The target is the ribosome-associated L7Ae-like protein from Bacillales.

Target sequence: MSHGQANQKQTIIGIKQAVKALRKGRVREVILAADADGRLIGDVLSLAEQNGIPVRYEGTRKDLGRAYGIDVGASVIAITE

Starting antibody Fv, numbered sequentially along each chain: VH: EVQLVESGGGLVQPGGSLRLSCAASGFTFSRSEMHWVRQAPGKGLEWVASIYIRYSVTSYADSVKGRFTISADTSKNTAYLQMNSLRAEDTAVYYCARGNLSGGRGSGHYLDYWGQGTLVTVSS VL: DIQMTQSPSSLSASVGDRVTITCRASQSDDSEVAWYQQKPGKAPKLLIYSDSTLQSGVPSRFSGSRSGTDFTLTISSLQPEDFATYYCQQSEYGPFTFGQGTKVEIK

Modelled complex:
């Protein structure tokens, strides 16, 4: 979490928390890892489509984990601000 | 009205290949989630593969991963299931279905429209 | 690996009976369940999604409910067209898991 502050945007890390934020209408953009497991991100994709939220790919799960301070990697980053 | 029509089923030998098609109409295909579900004779329903078309995100059941590929052609409003290295246990009626996510608080994808199914028989 | 355990596997009932079918999810409080009806030689038809929401065109004698990880489909007064096989289904985050089915037969 602490390394996520390097982007100076409010971010939510992880699938479950991103879904929650998407349902509340708080998400401006979704970032996906190119190697994210498609079986785990269906809710994120459906909510992004339903709500017109931009989705982009940015590296692998390892790249996103490094950028946002998650050692095991990250599949989904939701930008709230 | 929403319509889904599968085709491409047939008899094939073990190790063979088939491509199934799912022609869609009556909705915005390019923004849809499409799924393949199969049913072996006398058996229950088994999810096979999914595609979230706008984002080109796919997922597969463990039993078919590495052998089956789901794809979509938005210019033809058609989803496909390429089935390679077919086995006897792949014998089933294959349905395509449109998925949707509920507006509830939980995780609740459901399949609101189904095609008629196409039979794939894998036999020597 | 999410498992849906559906019971009973079959039942016999008369027209007018109240019929109850149960599914239990092996895990997850976030799961919502859908219910499908399938007649021989036909594709499944969606009855209920999000635990208790009726799909458009489905008669009000069908209802769904939830208690924890137990999900119930009820047919309040069975009609001749309701003799079919019923499946529950969940999809936490995307993958679909179906119960094994409940065949409702004429007594």
């Amino acid at each position: 979490m602490s390394h996520g502050q390097a982007n100076q945007k409010q971010t939510i890390i992880g699938i479950k928390q991103a879904v929650k934020a998407l349902r509340k209408g708080r998400v401006r953009e979704v970032i996906l890892a190119a190697d994210a497991d498609g079986r785990l991100i269906g809710d994120v994709l459906s909510l992004a489509e339903q709500n017109g939220i931009p989705v982009r790919y940015e590296g692998t799960r390892k790249d996103l984990g490094r950028a946002y301070g998650i050692d095991v990697g990250a599949s989904v980053i939701a930008i709230t601000e | 009205e929403v319509q889904l029509v599968e085709s491409g089923g047939g008899l094939v030998q073990p190790g063979g290949s088939l491509r199934l098609s799912c022609a869609a109409s009556g909705f915005t295909f390019s923004r849809s989630e499409m799924h393949w579900v199969r049913q072996a004779p006398g058996k229950g329903l088994e999810w096979v593969a999914s595609i979230y078309i706008r984002y080109s995100v796919t997922s597969y059941a463990d039993s078919v991963k590495g052998r089956f590929t789901i794809s979509a052609d938005t210019s033809k409003n058609t989803a496909y299931l390429q089935m390679n290295s077919l086995r006897a246990e792949d014998t089933a009626v294959y349905y395509c279905a449109r998925g949707n996510l509920s507006g509830g608080r939980g995780s609740g994808h459901y399949l609101d429209y189904w095609g008629q199914g196409t039979l794939v028989t894998v036999s020597s | 690996d999410i498992q849906m355990t559906q019971s009973p596997s079959s039942l016999s009932a008369s027209v007018g009976d109240r019929v109850t079918i149960t599914c239990r999810a092996s895990q997850s409080d976030d799961s919502e369940v859908a219910w499908y009806q399938q007649k021989p030689g036909k594709a499944p038809k969606l009855l209920i999604y999000s635990d208790s929401t009726l799909q458009s065109g489905v008669p009000s004698r069908f209802s769904g409910s939830r208690s924890g990880t137990d999900f119930t489909l009820t047919i309040s007064s069975l009609q001749p067209e309701d003799f079919a096989t019923y499946y529950c289904q969940q999809s936490e985050y995307g993958p679909f898991t179906f119960g094994q089915g409940t065949k409702v037969e004429i007594k």

Every structure and binding outcome described here is a computational prediction rather than a measurement.

Is the effect of heavy-chain Y55V, S59H and G106D on affinity positive, negative, or null?

Strongly negative, by prediction. In the starting design, heavy-chain Tyr55 rests against target Leu45 and Val55, Ser59 meets target Gly38 and Arg39, and the Gly106 backbone hydrogen-bonds to target Arg23. The variant cannot be placed reliably, and no single substitution can be blamed. The starting design remains the parent sequence.

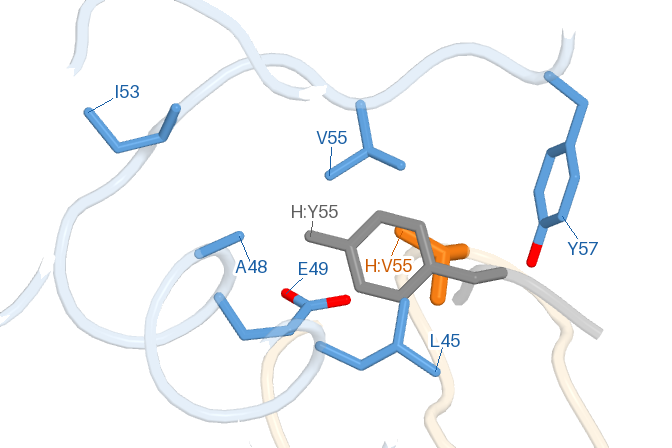
Heavy-chain Y55V near target Leu45, Glu49 and Val55, with the old side chain gray, the new orange and the target blue. Dashes in these pictures mark polar contacts in a single prediction; the text follows the consensus of the predictions, so the two can differ.

Does the variant with heavy-chain R31H and G106D and light-chain Y93D weaken or strengthen association with the target?

It greatly weakens predicted association, leaving no dependable pose. In the parent sequence, heavy-chain Arg31 forms a salt bridge with target Glu49, while light-chain Tyr93 covers target Ile15 and Leu40. Removing a positive charge and adding two negative ones may suit this partly acidic surface poorly.

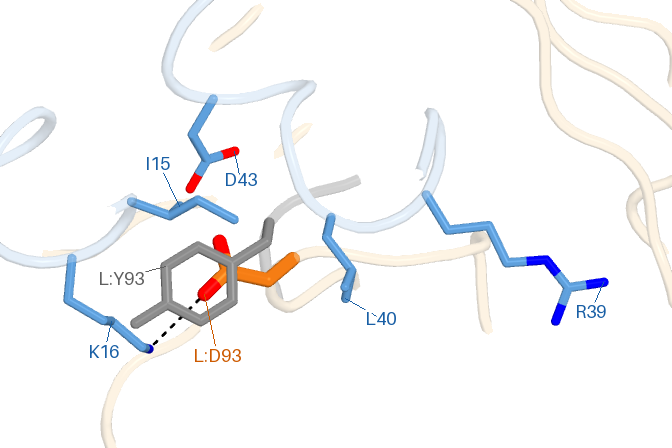
Light-chain Y93D near target Ile15, Leu40 and Asp43.

Do heavy-chain Y55F, T58V and N100D improve complementarity at the interface?

No, modelled binding worsens sharply and the pose becomes uncertain. Heavy-chain Thr58 and Asn100 only graze the target beforehand. Phenylalanine keeps the ring of heavy-chain Tyr55 but lacks the hydroxyl that bonds to the target Glu49 backbone, which may contribute.

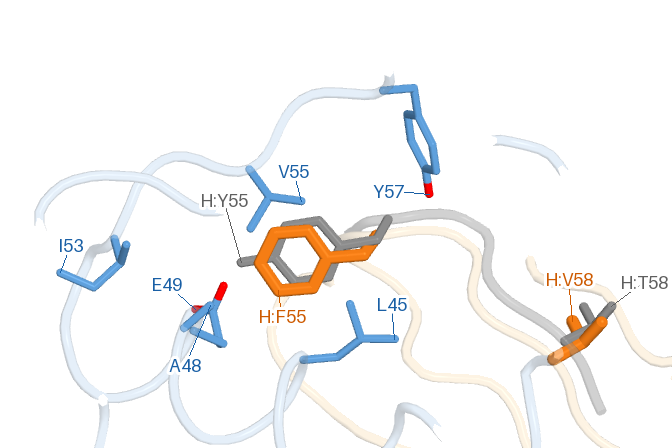
Heavy-chain Y55F and T58V, overlaid on the parent pose, with target Leu45 and Glu49.

Do heavy-chain Y55M and light-chain Y93H and G94Y leave affinity intact?

No, predicted affinity drops steeply, and no convincing complex emerges. Methionine removes the ring lying on target Leu45. Light-chain Gly94 sits close to target Arg39, Gly42 and Asp43, where a tyrosine may not fit.

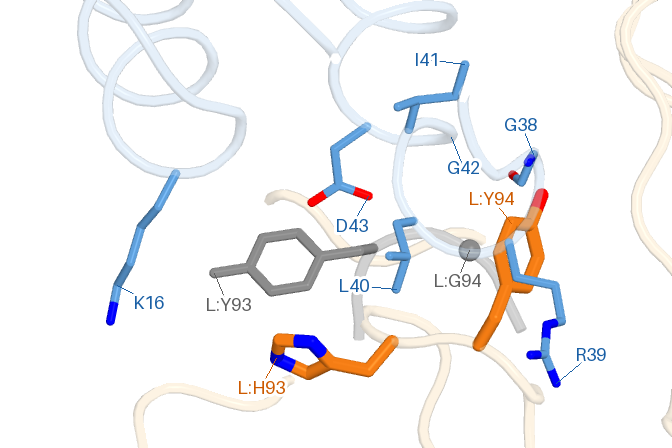
Light-chain Y93H and G94Y, overlaid on the parent pose, with target Arg39, Leu40 and Asp43.

Is the effect of heavy-chain Y52F and L101Y with light-chain E32L positive, negative, or null?

Positive for predicted affinity, and this becomes the parent sequence. Heavy-chain Phe52 still lies against target Gly42 and Leu45, so the hydroxyl seems dispensable. Heavy-chain Tyr101 keeps leucine's contacts with target Asp43, Ser46, Leu47 and Gln50, perhaps covering this helix more fully. Neither residue at light-chain position 32 steadily touches the target. Elsewhere, heavy-chain Tyr55 gains a hydrogen bond to target Glu49, and light-chain Tyr93 leaves target Ile15.

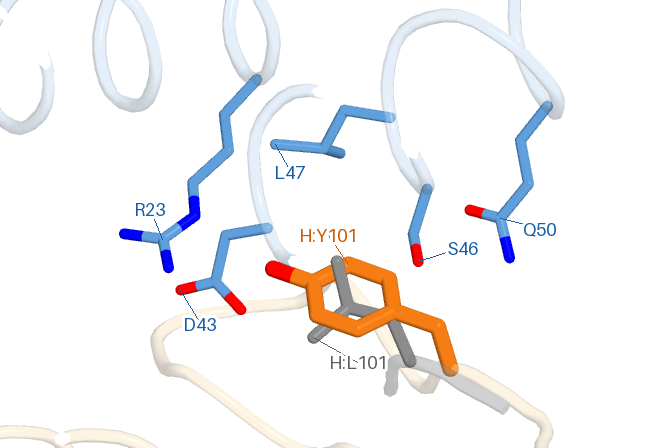
Heavy-chain L101Y near target Asp43, Ser46, Leu47 and Gln50.

Does combining heavy-chain Y55S with light-chain E92D weaken or strengthen the association?

It severely weakens the computed association, and the placement is unresolved. Light-chain Glu92 only brushes target Lys16, whereas heavy-chain Tyr55 engages target Leu45, Glu49 and Val55. Serine is probably too short to span that patch.

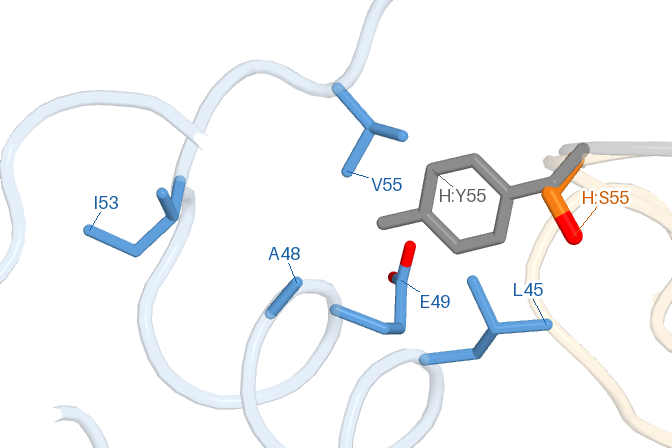
Heavy-chain Y55S, overlaid on the parent pose, with target Leu45, Glu49 and Val55.

Do heavy-chain G104R, R105Y and S107T improve complementarity?

No, predicted binding is much worse. Heavy-chain Thr107 touches target Asp43 without the hydrogen bond serine makes, possibly leaving the carboxylate less well satisfied. Heavy-chain positions 104 and 105 also lose their backbone bond and glancing contact, respectively, with target Arg23.

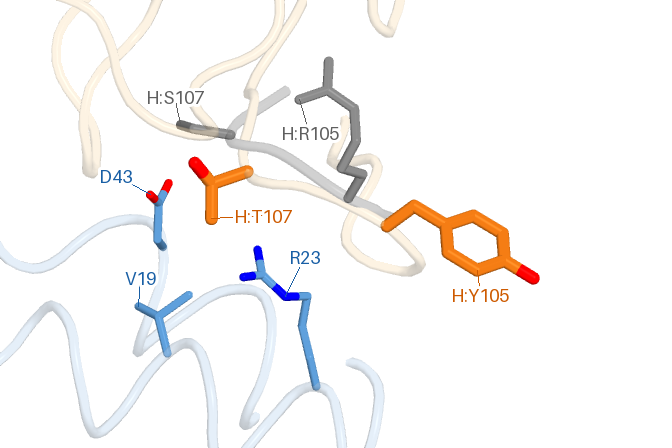
Heavy-chain S107T and R105Y with target Val19, Arg23 and Asp43.

Do heavy-chain N100G and S107G and light-chain G94A leave affinity intact?

No, expected affinity falls a long way, with no trustworthy pose. Heavy-chain Asn100 and light-chain Gly94 have only marginal contacts to lose. Glycine at heavy-chain position 107 removes the hydroxyl that bonds to target Asp43, a plausible cost.

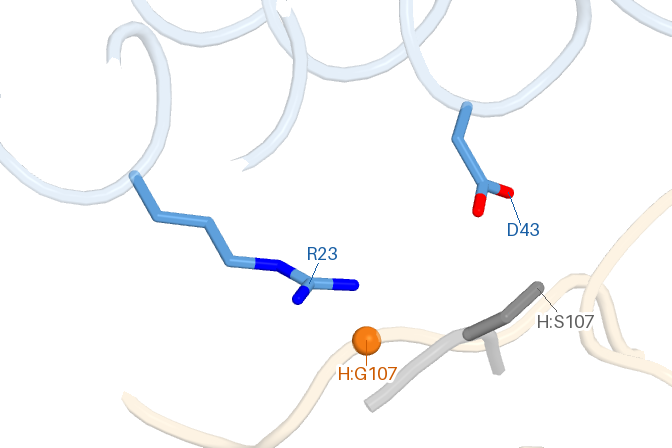
Heavy-chain S107G, overlaid on the parent pose, with target Arg23 and Asp43.

Is the effect of heavy-chain E33Q and G104W positive, negative, or null?

Positive in the prediction, and both carry forward. Heavy-chain Gln33 keeps the hydrogen bond to target Ser46 while shedding a charge that may be unwelcome near target Asp43. Heavy-chain His109 now also touches and bonds to that serine. Heavy-chain Trp104 trades a backbone bond to target Arg23 for a faint contact, which does not explain the gain.

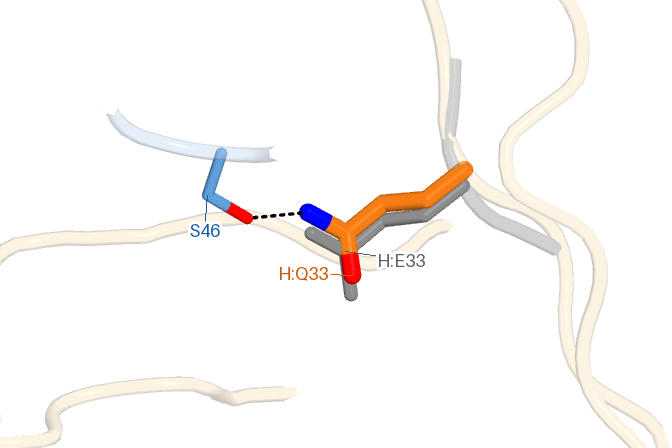
Heavy-chain E33Q beside target Ser46.

Does the variant with heavy-chain V57L, Y101A and W104G and light-chain L32S weaken or strengthen the association?

It weakens it greatly in the model, leaving the pose in doubt. Alanine probably cannot replace heavy-chain Tyr101 across target Asp43, Ser46, Leu47 and Gln50. This step also alters heavy-chain Val57, which nestles against target Ile41 and Leu45.

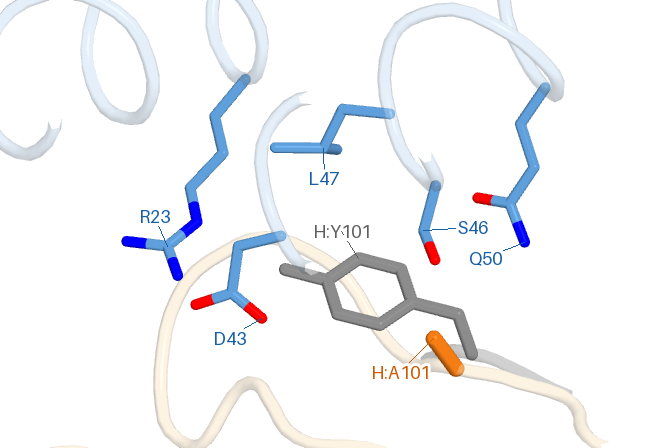
Heavy-chain Y101A, overlaid on the parent pose, with target Ser46, Leu47 and Gln50.

Do heavy-chain Y101L and light-chain P95V improve complementarity?

No, computed binding worsens substantially. Leucine keeps the backbone bond to target Gln50 but no longer packs against it, while valine meets target Arg39 as proline does. Heavy-chain Ser59 leaves target Gly38, and light-chain Asp30 loses a salt bridge with target Arg23. These losses may add up.

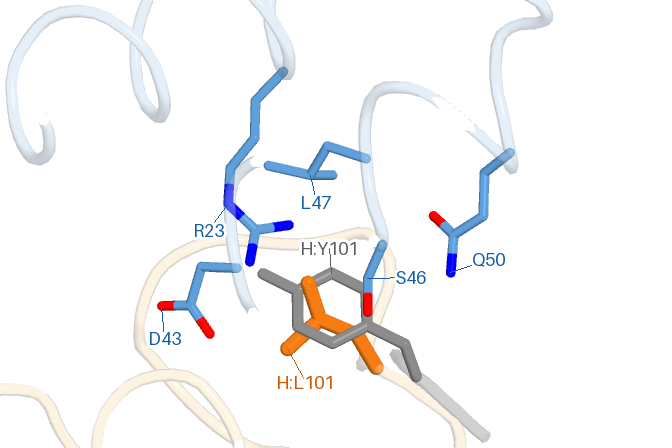
Heavy-chain Y101L near target Arg23, Leu47 and Gln50.

Do heavy-chain R54A and light-chain Y93L, P95S and F96W leave affinity intact?

No, predicted affinity actually increases, and all four enter the parent sequence. The contacts do not readily explain why. Heavy-chain Ala54 gives up a salt bridge with target Glu49, and heavy-chain Tyr55 loses its bond to that residue's backbone. Light-chain Leu93 only skims target Arg39 and Leu40, Ser95 loses proline's contact with that arginine, and position 96 stays off the target. Heavy-chain Val57 does gain contact with target Gly38.

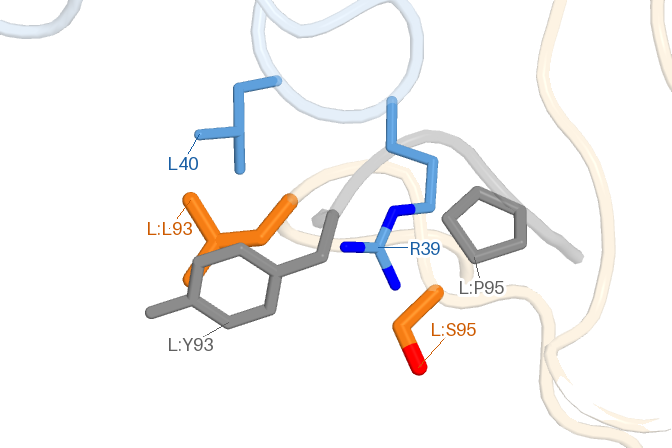
Light-chain Y93L and P95S near target Arg39 and Leu40.

Does the heavy-chain F52W and S59Y variant weaken or strengthen the association?

It markedly weakens predicted association, with no settled placement. Heavy-chain Phe52 fits against target Gly42 and Leu45, and heavy-chain Ser59 against target Arg39. Enlarging both may crowd the helix.

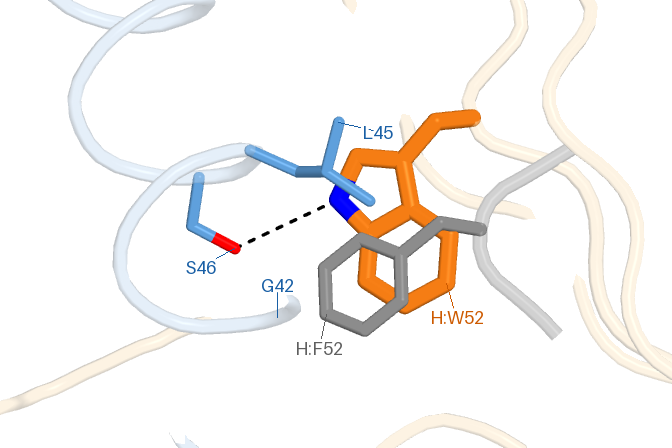
Heavy-chain F52W near target Gly42, Leu45 and Ser46.

Do heavy-chain Y101A and light-chain D30G improve complementarity?

No, modelled binding is far poorer and the complex is uncertain. This step removes the ring covering target Leu47 and Gln50 and the carboxylate paired with target Arg23. That apparently outweighs any relief of repulsion between light-chain Asp30 and target Asp43.

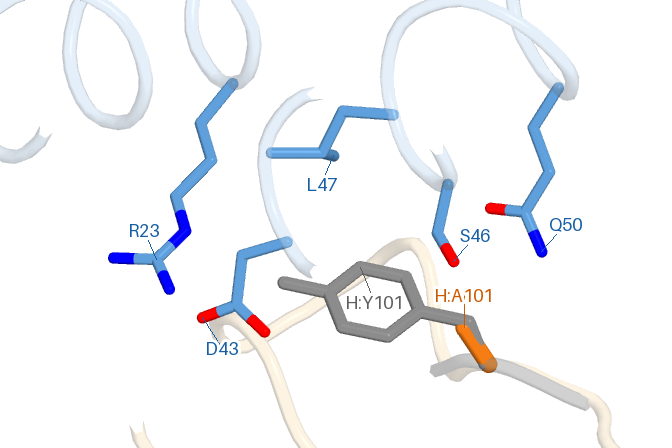
Heavy-chain Y101A, overlaid on the parent pose, with target Arg23, Asp43 and Leu47.

Do heavy-chain F52H and Y101E leave affinity intact?

No, predicted affinity drops heavily, without a reliable pose. Both substitutions put more polar groups where the parent sequence covers target Leu45 and Leu47, and glutamate may also repel target Asp43.

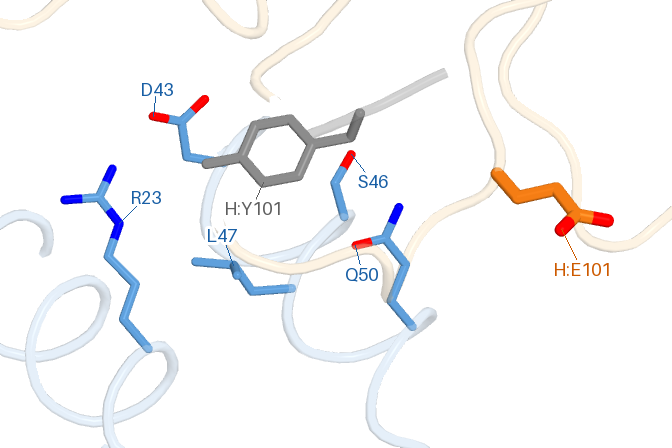
Heavy-chain Y101E, overlaid on the parent pose, with target Asp43 and Leu47.

Is the effect of heavy-chain H109F with light-chain L93F and G94F positive, negative, or null?

Strongly negative as computed, with no clear binding arrangement. Phenylalanine cannot reproduce the hydrogen bonds from heavy-chain His109 to target Asp43 and Ser46. Light-chain Gly94 bonds backbone to backbone with target Arg39, an approach that added bulk may obstruct.

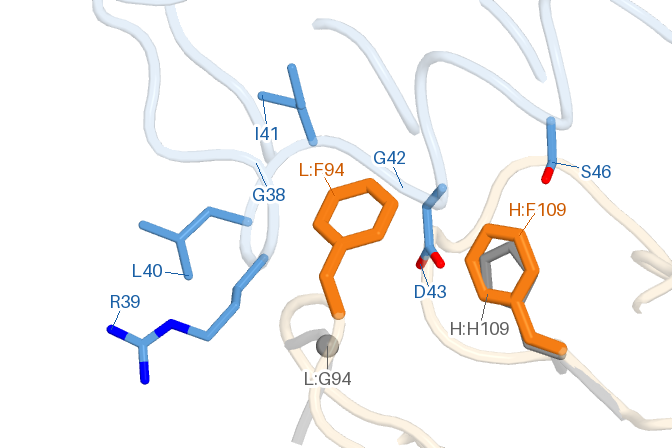
Heavy-chain H109F and light-chain G94F, overlaid on the parent pose, with target Arg39, Asp43 and Ser46.

Does the heavy-chain V57I and T58I variant weaken or strengthen the association?

It sharply weakens expected association, and the antibody cannot be positioned with confidence. Heavy-chain Val57 sits among target Gly38, Ile41 and Leu45, perhaps too snugly for an extra carbon. Heavy-chain Thr58 hardly reaches the target, but its substitution could affect loop shape.

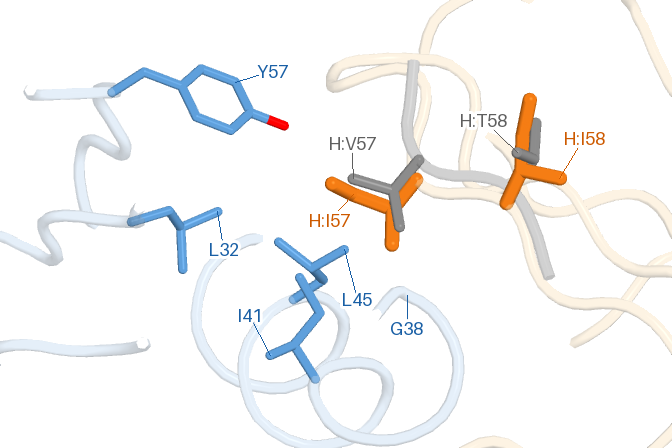
Heavy-chain V57I and T58I, overlaid on the parent pose, with target Gly38, Ile41 and Leu45.

The best design overall carries heavy-chain E33Q, Y52F, R54A, L101Y and G104W with light-chain E32L, Y93L, P95S and F96W. It is predicted to bind far better than the starting antibody.

Final sequence: VH: EVQLVESGGGLVQPGGSLRLSCAASGFTFSRSQMHWVRQAPGKGLEWVASIFIAYSVTSYADSVKGRFTISADTSKNTAYLQMNSLRAEDTAVYYCARGNYSGWRGSGHYLDYWGQGTLVTVSS VL: DIQMTQSPSSLSASVGDRVTITCRASQSDDSLVAWYQQKPGKAPKLLIYSDSTLQSGVPSRFSGSRSGTDFTLTISSLQPEDFATYYCQQSELGSWTFGQGTKVEIK

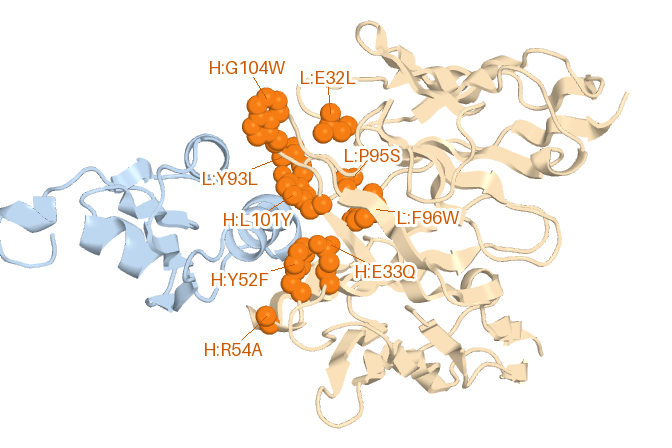
The final complex, with the target pale blue, the binder pale orange and substituted side chains as orange spheres.

What does this target want from a binder?

The predictions favor a close fit along the target helix from Gly38 to Gln50, supplied mostly by the heavy chain. Every step combines substitutions, so individual preferences are inferred. Packing comes from heavy-chain Phe52, Tyr55 and the compact Val57 around target Leu45, and from heavy-chain Tyr101 over target Leu47 and Gln50.

Target Asp43 and Ser46 appear to suit neutral hydrogen-bonding partners, here heavy-chain Gln33, Ser107 and His109. Around them, heavy-chain Arg31 and Asp62 and light-chain Asp30 offer opposite charges to target Glu49, Arg39 and Arg23, respectively.

The predictions disfavor variants that replace heavy-chain Tyr55, shrink or charge heavy-chain Tyr101, or remove hydrogen bonds to target Asp43. Extra bulk at heavy-chain positions 52, 57 and 59 or at light-chain Gly94 also looks best avoided.